Nanobody mutations at an HPr domain surface

This site asks a binder to meet two kinds of chemistry at once. Its strands present aromatic and aliphatic side chains that favor burial, while the neighboring loops mix acidic and basic groups that need either water or a well-placed partner. The target is an HPr domain-containing protein from Peribacillus, possibly just one domain of it, and the binder is a nanobody. All structures and binding effects here are computed estimates that only experiments could confirm.

Target sequence: MNQTISSKLTFDKKLSMQQIMDLFEISKNYEGSIYFVCKNRVVEPERLSKLVSFMLTLEDCSDLKIMIEGPEVQAIMQKINECCAGSYVSEDKMDFVVHSNHKIKL

Starting nanobody: QVQLQESGGGLVQPGGSLRLSCAASGDTSNIRRVGWYRQAPGHQRELVAVKLSGGHTMYTESVKGRFTISRDNARKMVYLQMNSLKPEDTAVYYCNAFRRPSSGSDGDDDDYWGQGTQVTVSS

Folding the sequences together gives this model.
Amino acid sequence: MNQTISSKLTFDKKLSMQQIMDLFEISKNYEGSIYFVCKNRVVEPERLSKLVSFMLTLEDCSDLKIMIEGPEVQAIMQKINECCAGSYVSEDKMDFVVHSNHKIKL
Amino acid sequence: QVQLQESGGGLVQPGGSLRLSCAASGDTSNIRRVGWYRQAPGHQRELVAVKLSGGHTMYTESVKGRFTISRDNARKMVYLQMNSLKPEDTAVYYCNAFRRPSSGSDGDDDDYWGQGTQVTVSS
Repeated sequence: MNQTISSKLTFDKKLSMQQIMDLFEISKNYEGSIYFVCKNRVVEPERLSKLVSFMLTLEDCSDLKIMIEGPEVQAIMQKINECCAGSYVSEDKMDFVVHSNHKIKL
Repeated sequence: QVQLQESGGGLVQPGGSLRLSCAASGDTSNIRRVGWYRQAPGHQRELVAVKLSGGHTMYTESVKGRFTISRDNARKMVYLQMNSLKPEDTAVYYCNAFRRPSSGSDGDDDDYWGQGTQVTVSS
């Protein structure tokens, strides 16, 4: 249940509005936490207006860090990757951590 | 629905330290992200530190190694320890929290802000 994954997508194209709407729907229906991070900017993609603003103003940031905490984090990351297909050129998987309920160090 | 109250600001000499506190009250369930922002006169509000639900922290470059954000969920407190303070750190500091409503809300306001606390670093 306590799983965490992070990944970095390097974009060479802006996402379309349909891709942004799809990211929102994935995030809205997920019970865990999803964060999009670029430099010192962070947004929860389950917040549509903030997500749209974040993605449209992502002009100089080609690297988007995606952090997911909750159940089934691999499946959610895969959905996000599929949603963004064609707009990024590389993916660097950074972390996958499974936390027990009895031991949290981070 | 969430009220945030900062304290701990004040006047300090360069090289000094301050600890800011932020007390959260109201419907504090599902607070996922907490953070500190600051705004100097004539400048835009800027991120200082963020703590995500998984415990990851991020800091603006100018404060790395000097500032530490922490969270005490049992006491509903967020802290910012500020060491080695510089005149450039002078600003009003704001506590920020993001709360996810417990059920499918209409997209009501999901960022909460405190009133701010003044930090002044001068000799």

Numbering runs sequentially along each chain, with no antibody scheme, and residues are the binder's unless labelled as the target's. At the start, CDR2 lies against target Y35, V37, V42, M67 and E69, while charged side chains in CDR1 and CDR3 pair with target E44, E46, R47 and K50. Each variant is built on and compared with the incumbent, the best design so far.

Introduce L52N and S53Y in CDR2 with F98I in CDR3, and what you get is a large decline in predicted binding. In the incumbent, L52 packs against target Y35 and M67, S53 hydrogen-bonds to target S33, Y35 and E69, and F98 rests on target E44 and R47. The variant has no reliable pose, so lost nonpolar packing and crowding at 53 are only possible causes.

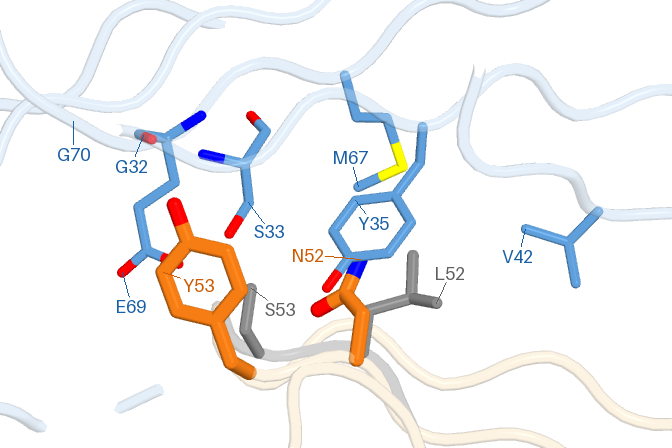
S53Y and L52N laid onto the earlier pose near target S33, Y35, M67 and E69, with old side chains gray, new ones orange and target residues blue. Only one of the repeated predictions is pictured each time, with dashes for its possible hydrogen bonds; the text goes by what most predictions agree on, which may be fewer bonds.

With S53A and D110E applied, binding is predicted to be reduced. Alanine lacks the hydroxyl that bonded to target S33, Y35 and E69, and only grazes the last two. In CDR3, the longer glutamate gives up the salt bridge that D110 made with target R47. Either loss could contribute.

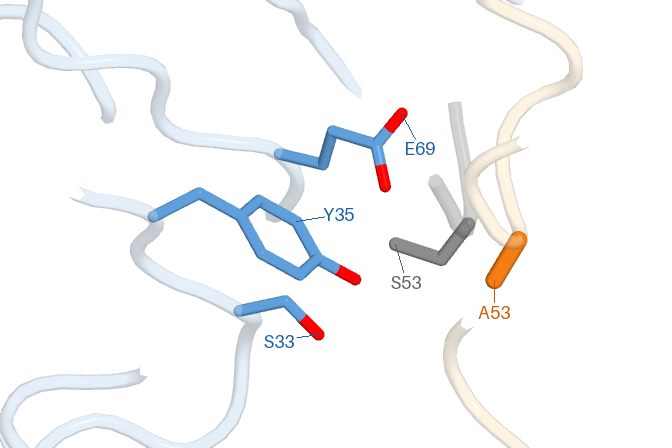
S53A beside target S33, Y35 and E69.

If we introduce F98Y and S105G, what we see is tighter predicted binding. Tyrosine keeps the packing on target E44 and R47 and adds a hydrogen bond to target E46, plausibly because its hydroxyl suits this charged loop. Position 105 has no steady contact before or after, though glycine may loosen CDR3. Nearby, D110 gains a salt bridge to target K50 and D111 loses one to target R47. Both mutations enter the incumbent.

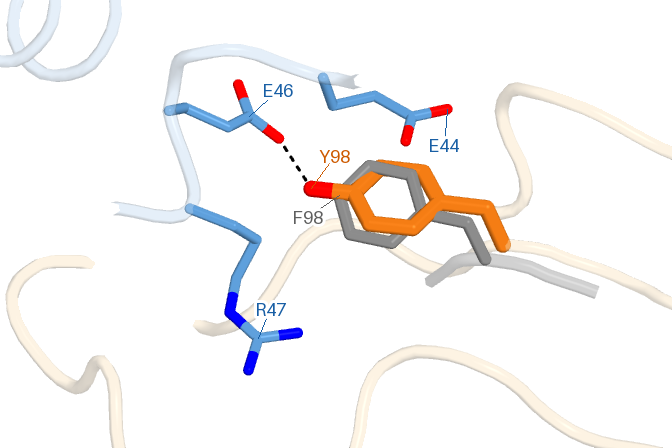
F98Y beside target E44, E46 and R47.

Introduce R100N and G104D, both in CDR3, and the model gives a steep decline in binding. R100 forms a salt bridge with target E46 and hydrogen-bonds to the backbone of target Y30, E31 and G32. Asparagine, short and neutral, hardly reaches target E46. Position 104 stays out of contact, which makes the arginine the likelier cause.

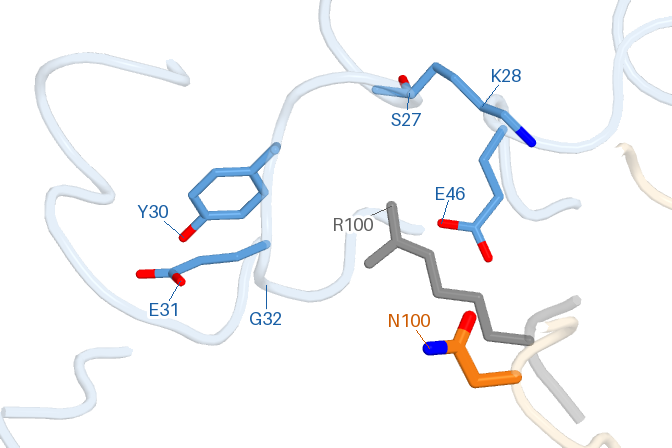
R100N near target Y30, E31, G32 and E46.

With R100T and D111E applied, modelled binding is reduced. Threonine also gives up the arginine's salt bridge and backbone bonds. E111 switches its salt bridge from target K50 to target R47, while D110 loses its hold on that arginine. The acids seem merely to trade partners, leaving the loss at 100 uncompensated.

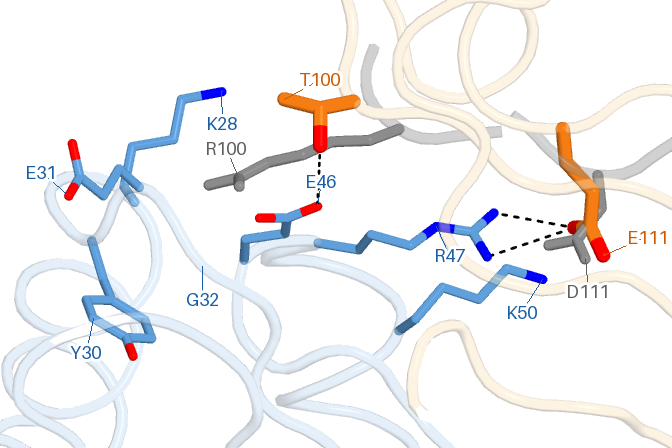
R100T and D111E with target E31, G32, E46, R47 and K50.

If we introduce R33A in CDR1 and L52V, the prediction is looser binding. R33 packs on target V42 and pairs with target E44, and alanine does neither. Valine still packs on target Y35 and M67, and also meets target E69, but the pose shifts and both S53 and Y98 lose hydrogen bonds. R32 picks up target E44, apparently without making good the losses.

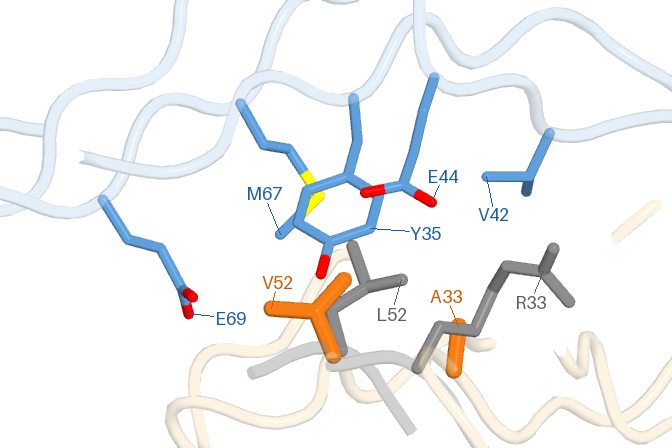
L52V and R33A with target Y35, V42, E44, M67 and E69.

Introduce R33V and R100H and what you get is a sharp fall in computed binding, with no trustworthy pose. These arginines supply the salt bridges to target E44 and E46. Valine is uncharged and histidine is short and mostly neutral, so the acidic loop probably loses both partners.

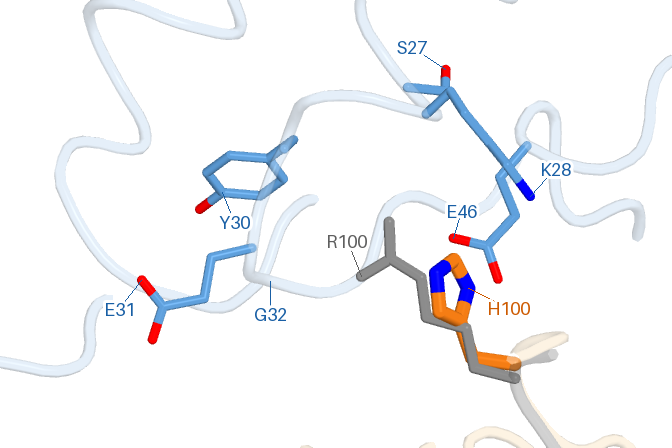
R100H laid onto the earlier pose near target Y30, E31, G32 and E46.

With S53I, D108W and D110Q applied, binding is expected to be greatly reduced. Isoleucine packs on target Y35 and E69 but cannot hydrogen-bond as serine did. W108 finds no steady contact where the aspartate brushed target R47, and Q110 drops the salt bridges to target R47 and K50. Placing a branched hydrocarbon among polar groups may be costly, though the mutations are not separated.

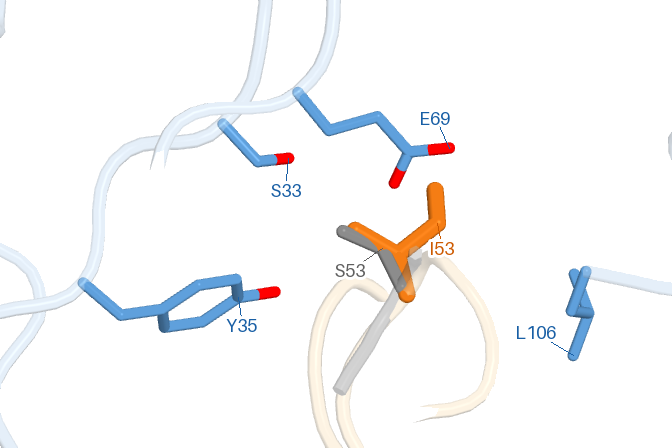
S53I near target S33, Y35, E69 and L106.

If we introduce R32T and R100S, we see looser predicted binding. T32 has a backbone hydrogen bond to target Y35 but lacks the arginine's bond to target S33. S100 hydrogen-bonds to target E46, without the charge or the reach to the target backbone. S53 also loses its bonds to target S33 and Y35. Small hydroxyl side chains appear to replace only part of what the arginines do.

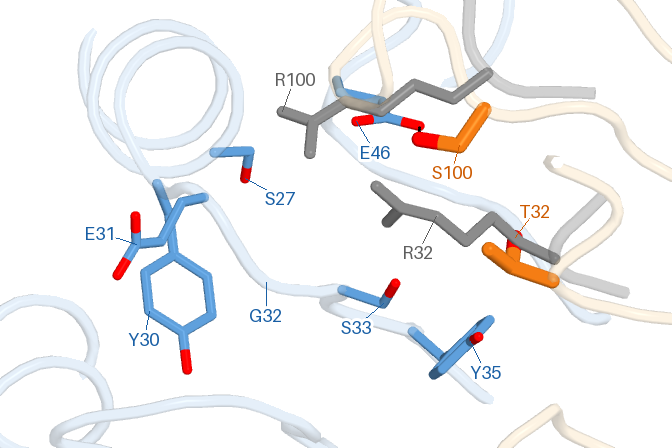
R100S and R32T with target G32, S33, Y35 and E46.

Introduce Y98L and D111G and the result is a large predicted decline in binding. The mutations remove the ring that lies on target E44 and R47, its hydrogen bond to target E46, and the salt bridge from D111 to target K50. No dependable pose emerges to show which matters more.

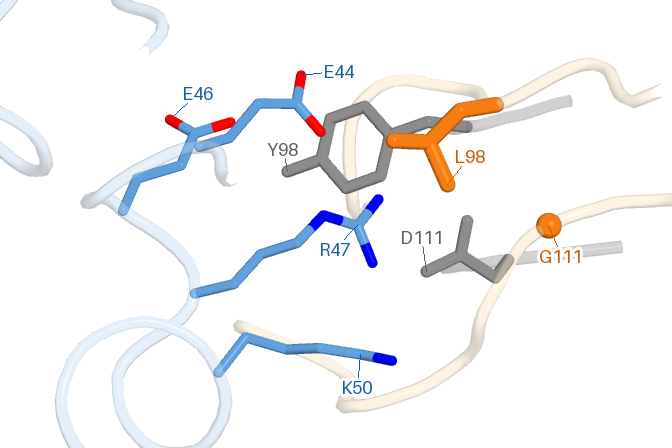
Y98L and D111G with target E44, E46, R47 and K50.

With D106G and D110Y applied, binding is predicted to be roughly maintained. D106 only brushed target R47, so glycine gives up little. Y110 still packs on target R47 but forms no salt bridge with it or with target K50. Those ion pairs may be worth little, as is common near solvent, or the ring's packing may compensate. The incumbent stays.

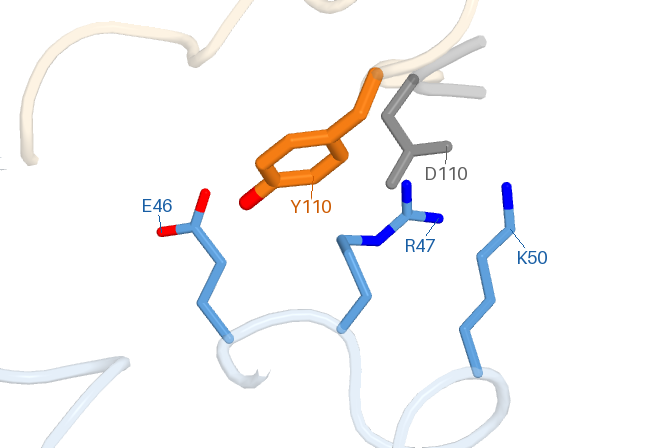
D110Y near target E46, R47 and K50.

If we introduce M58I in CDR2 and D110E, what we see is essentially steady computed binding. Isoleucine takes over methionine's nonpolar packing on target V37. E110 has no steady contact, but D111 pairs with target R47 in its place, which may cushion the change. Neither mutation is kept.

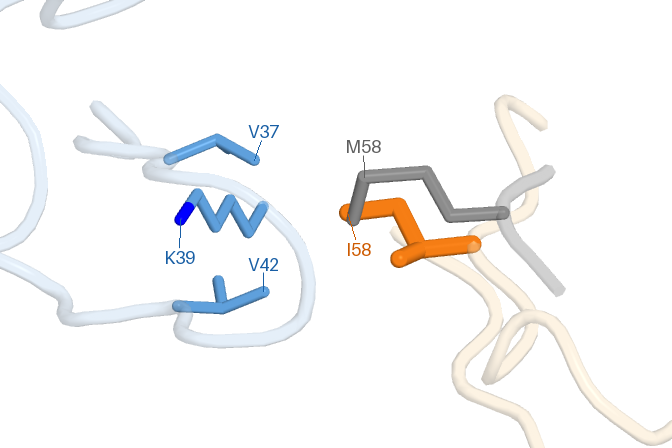
M58I near target V37, K39 and V42.

Introduce D106E and D110E and what you get is a decline in modelled binding. E106 grazes target K28 instead of target R47, and E110 again loses its salt bridges while D111 takes up target R47. That rearrangement also occurs in the previous variant, so the contacts do not clearly explain the different outcome.

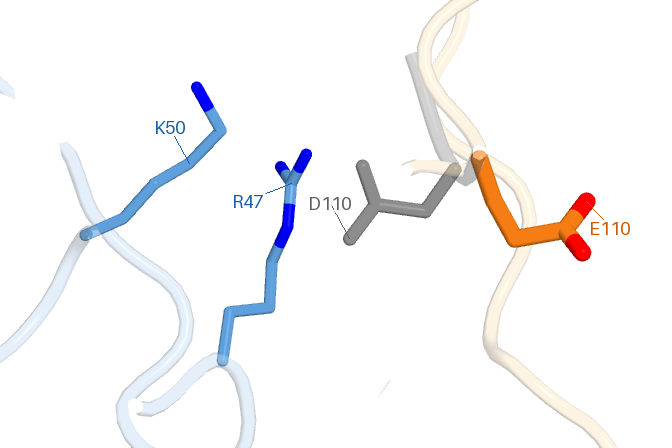
D110E near target R47 and K50.

With L52F and H56N applied in CDR2, binding is predicted to be enhanced. Phenylalanine keeps leucine's packing on target Y35 and M67 and extends it to target V42. Asparagine keeps histidine's contact with target M67 and adds a hydrogen bond to target E69. Fuller cover of the nonpolar patch and a polar partner at its rim could both help, even though S53 loses its bonds to target S33 and Y35. This becomes the incumbent.

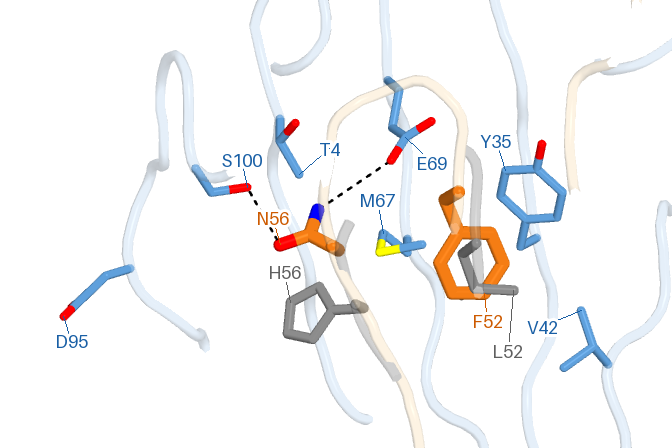
L52F and H56N with target Y35, V42, M67 and E69.

If we introduce M58S and G105S, the model shows much looser binding. M58 covers target V37 and V42, whereas serine scarcely touches the first. G105 now has a backbone hydrogen bond to target R47, which vanishes with serine, as does that of D106, and the pose shifts. Since isoleucine was tolerated at 58, lost nonpolar bulk is a plausible cause, alongside a changed CDR3 conformation.

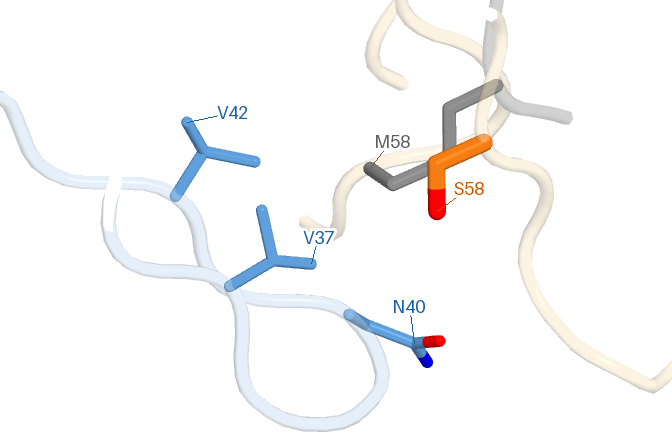
M58S near target V37, N40 and V42.

Introduce G54Y, Y98P and D106G and what you get is an improvement in predicted binding. G54 offered only a backbone hydrogen bond to target E69. Tyrosine packs on target N2, E69, H99 and K103 and hydrogen-bonds to target N2. P98 retains only the packing on target E44, and G106 gives up the aspartate's bonds to target R47. The pose shifts, with R32 exchanging backbone hydrogen bonds for a salt bridge to target E46 and framework N73 reaching target I104. The surface covered by Y54 is the likeliest gain, though it is not tested alone. All three mutations enter the incumbent.

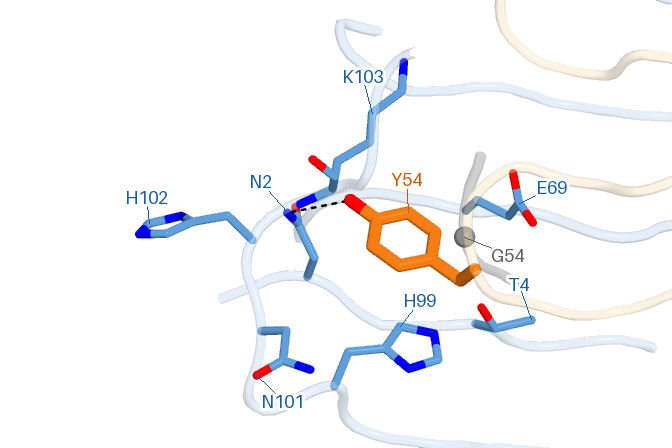
G54Y with target N2, E69, H99 and K103.

With S29Y and R33I applied in CDR1, computed binding is greatly reduced and no reliable pose is found. S29 had no steady contact, whereas R33 packed on target Y35 and V42 and paired with target E44. Isoleucine is nonpolar but has neither the reach nor the charge, which probably outweighs removing a positive charge from beside target R47.

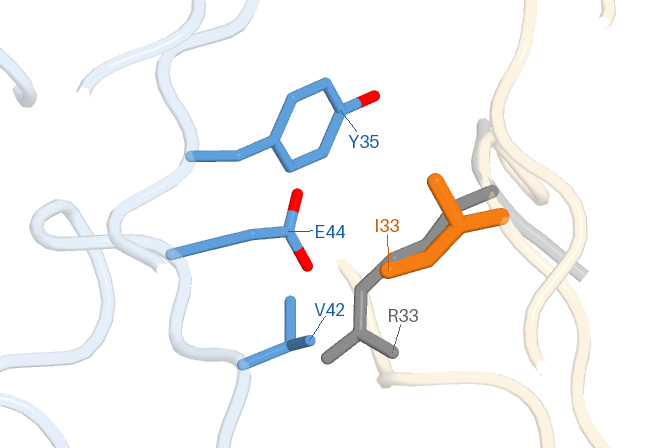
R33I near target Y35, V42 and E44.

If we introduce R32N, V34G and Y54T, we see far looser predicted binding. The mutations remove the arginine that binds target S33 and E46, a valine that just touches target L106, and the ring lying among target N2, E69, H99 and K103. Glycine at 34 might also destabilize the nanobody, but the pose is too uncertain to apportion the loss.

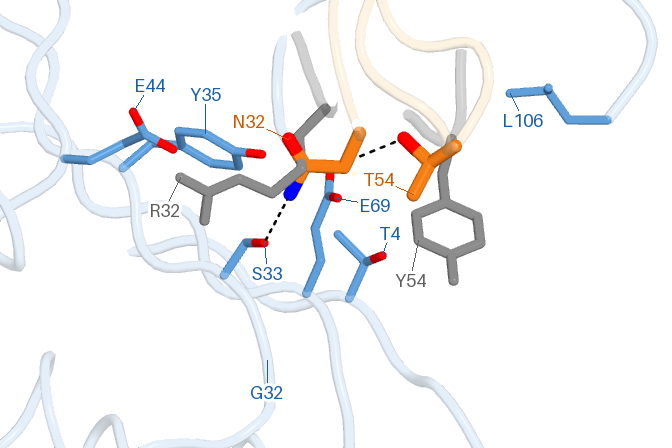
Y54T and R32N with target S33, Y35, E44, E69 and L106.

Introduce R32S and D111K and the outcome is a large decline in expected binding. S32 hydrogen-bonds to target E44 and, through its backbone, to target Y35, but the links to target S33 and E46 are gone. K111 makes no steady contact where aspartate paired with target R47, and may be repelled by it. Each mutation costs a salt bridge, so both may contribute.

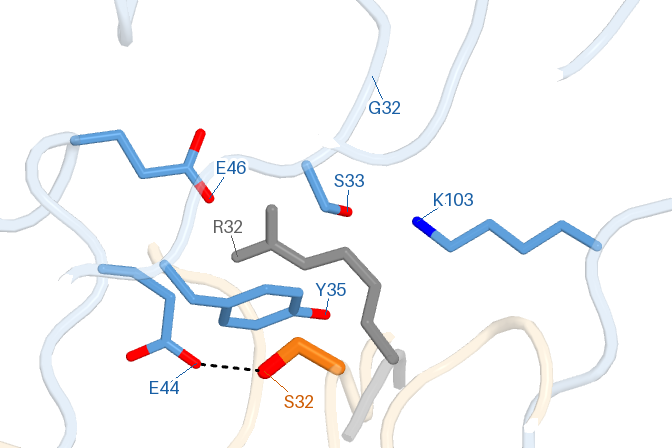
R32S near target S33, Y35, E44 and E46.

The best design overall carries L52F, G54Y, H56N, F98P, S105G and D106G relative to the start. It is predicted to bind far better than the starting nanobody, and its interface is modelled with confidence.

Final nanobody: QVQLQESGGGLVQPGGSLRLSCAASGDTSNIRRVGWYRQAPGHQRELVAVKFSYGNTMYTESVKGRFTISRDNARKMVYLQMNSLKPEDTAVYYCNAPRRPSSGGGGDDDDYWGQGTQVTVSS

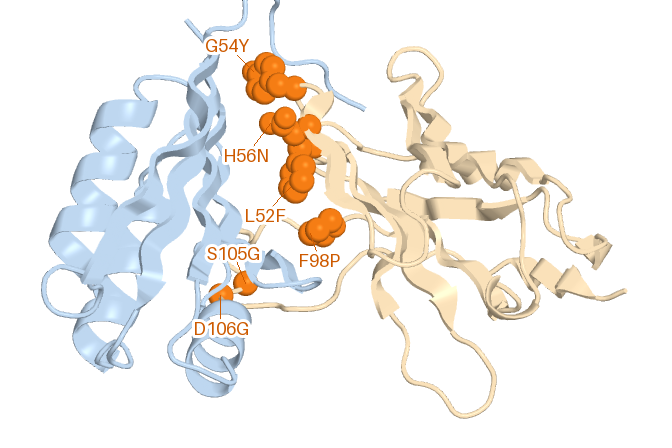
The final complex, with the target pale blue, the binder pale orange and side chains that differ from the start as orange spheres.

On the target's strands, the predictions favor substantial nonpolar side chains: phenylalanine at 52 over target Y35, V42 and M67, and methionine or isoleucine at 58 over target V37. At the polar rim they favor tyrosine at 54, among target N2, E69, H99 and K103, with asparagine at 56 and a small serine at 53. In the final pose, T28, I31 and framework N73, K76 and V78 also gather around target L106, though these positions are untested.

Facing the loop that holds target E44 and E46, the predictions favor arginine at 32, 33 and 100, and every variant replacing one of them fares worse. They also favor keeping aspartate at 111, opposite target R47, while the charge at 110 appears more negotiable. Tyrosine or proline at 98 and glycine at 105 and 106 occur in improved variants. The changes to avoid are shortening the arginines, putting serine at 58, removing the ring at 54, adding bulk at 53 and placing a positive charge at 111. Because the mutations come in groups, these preferences remain inferences, firmest where several variants agree.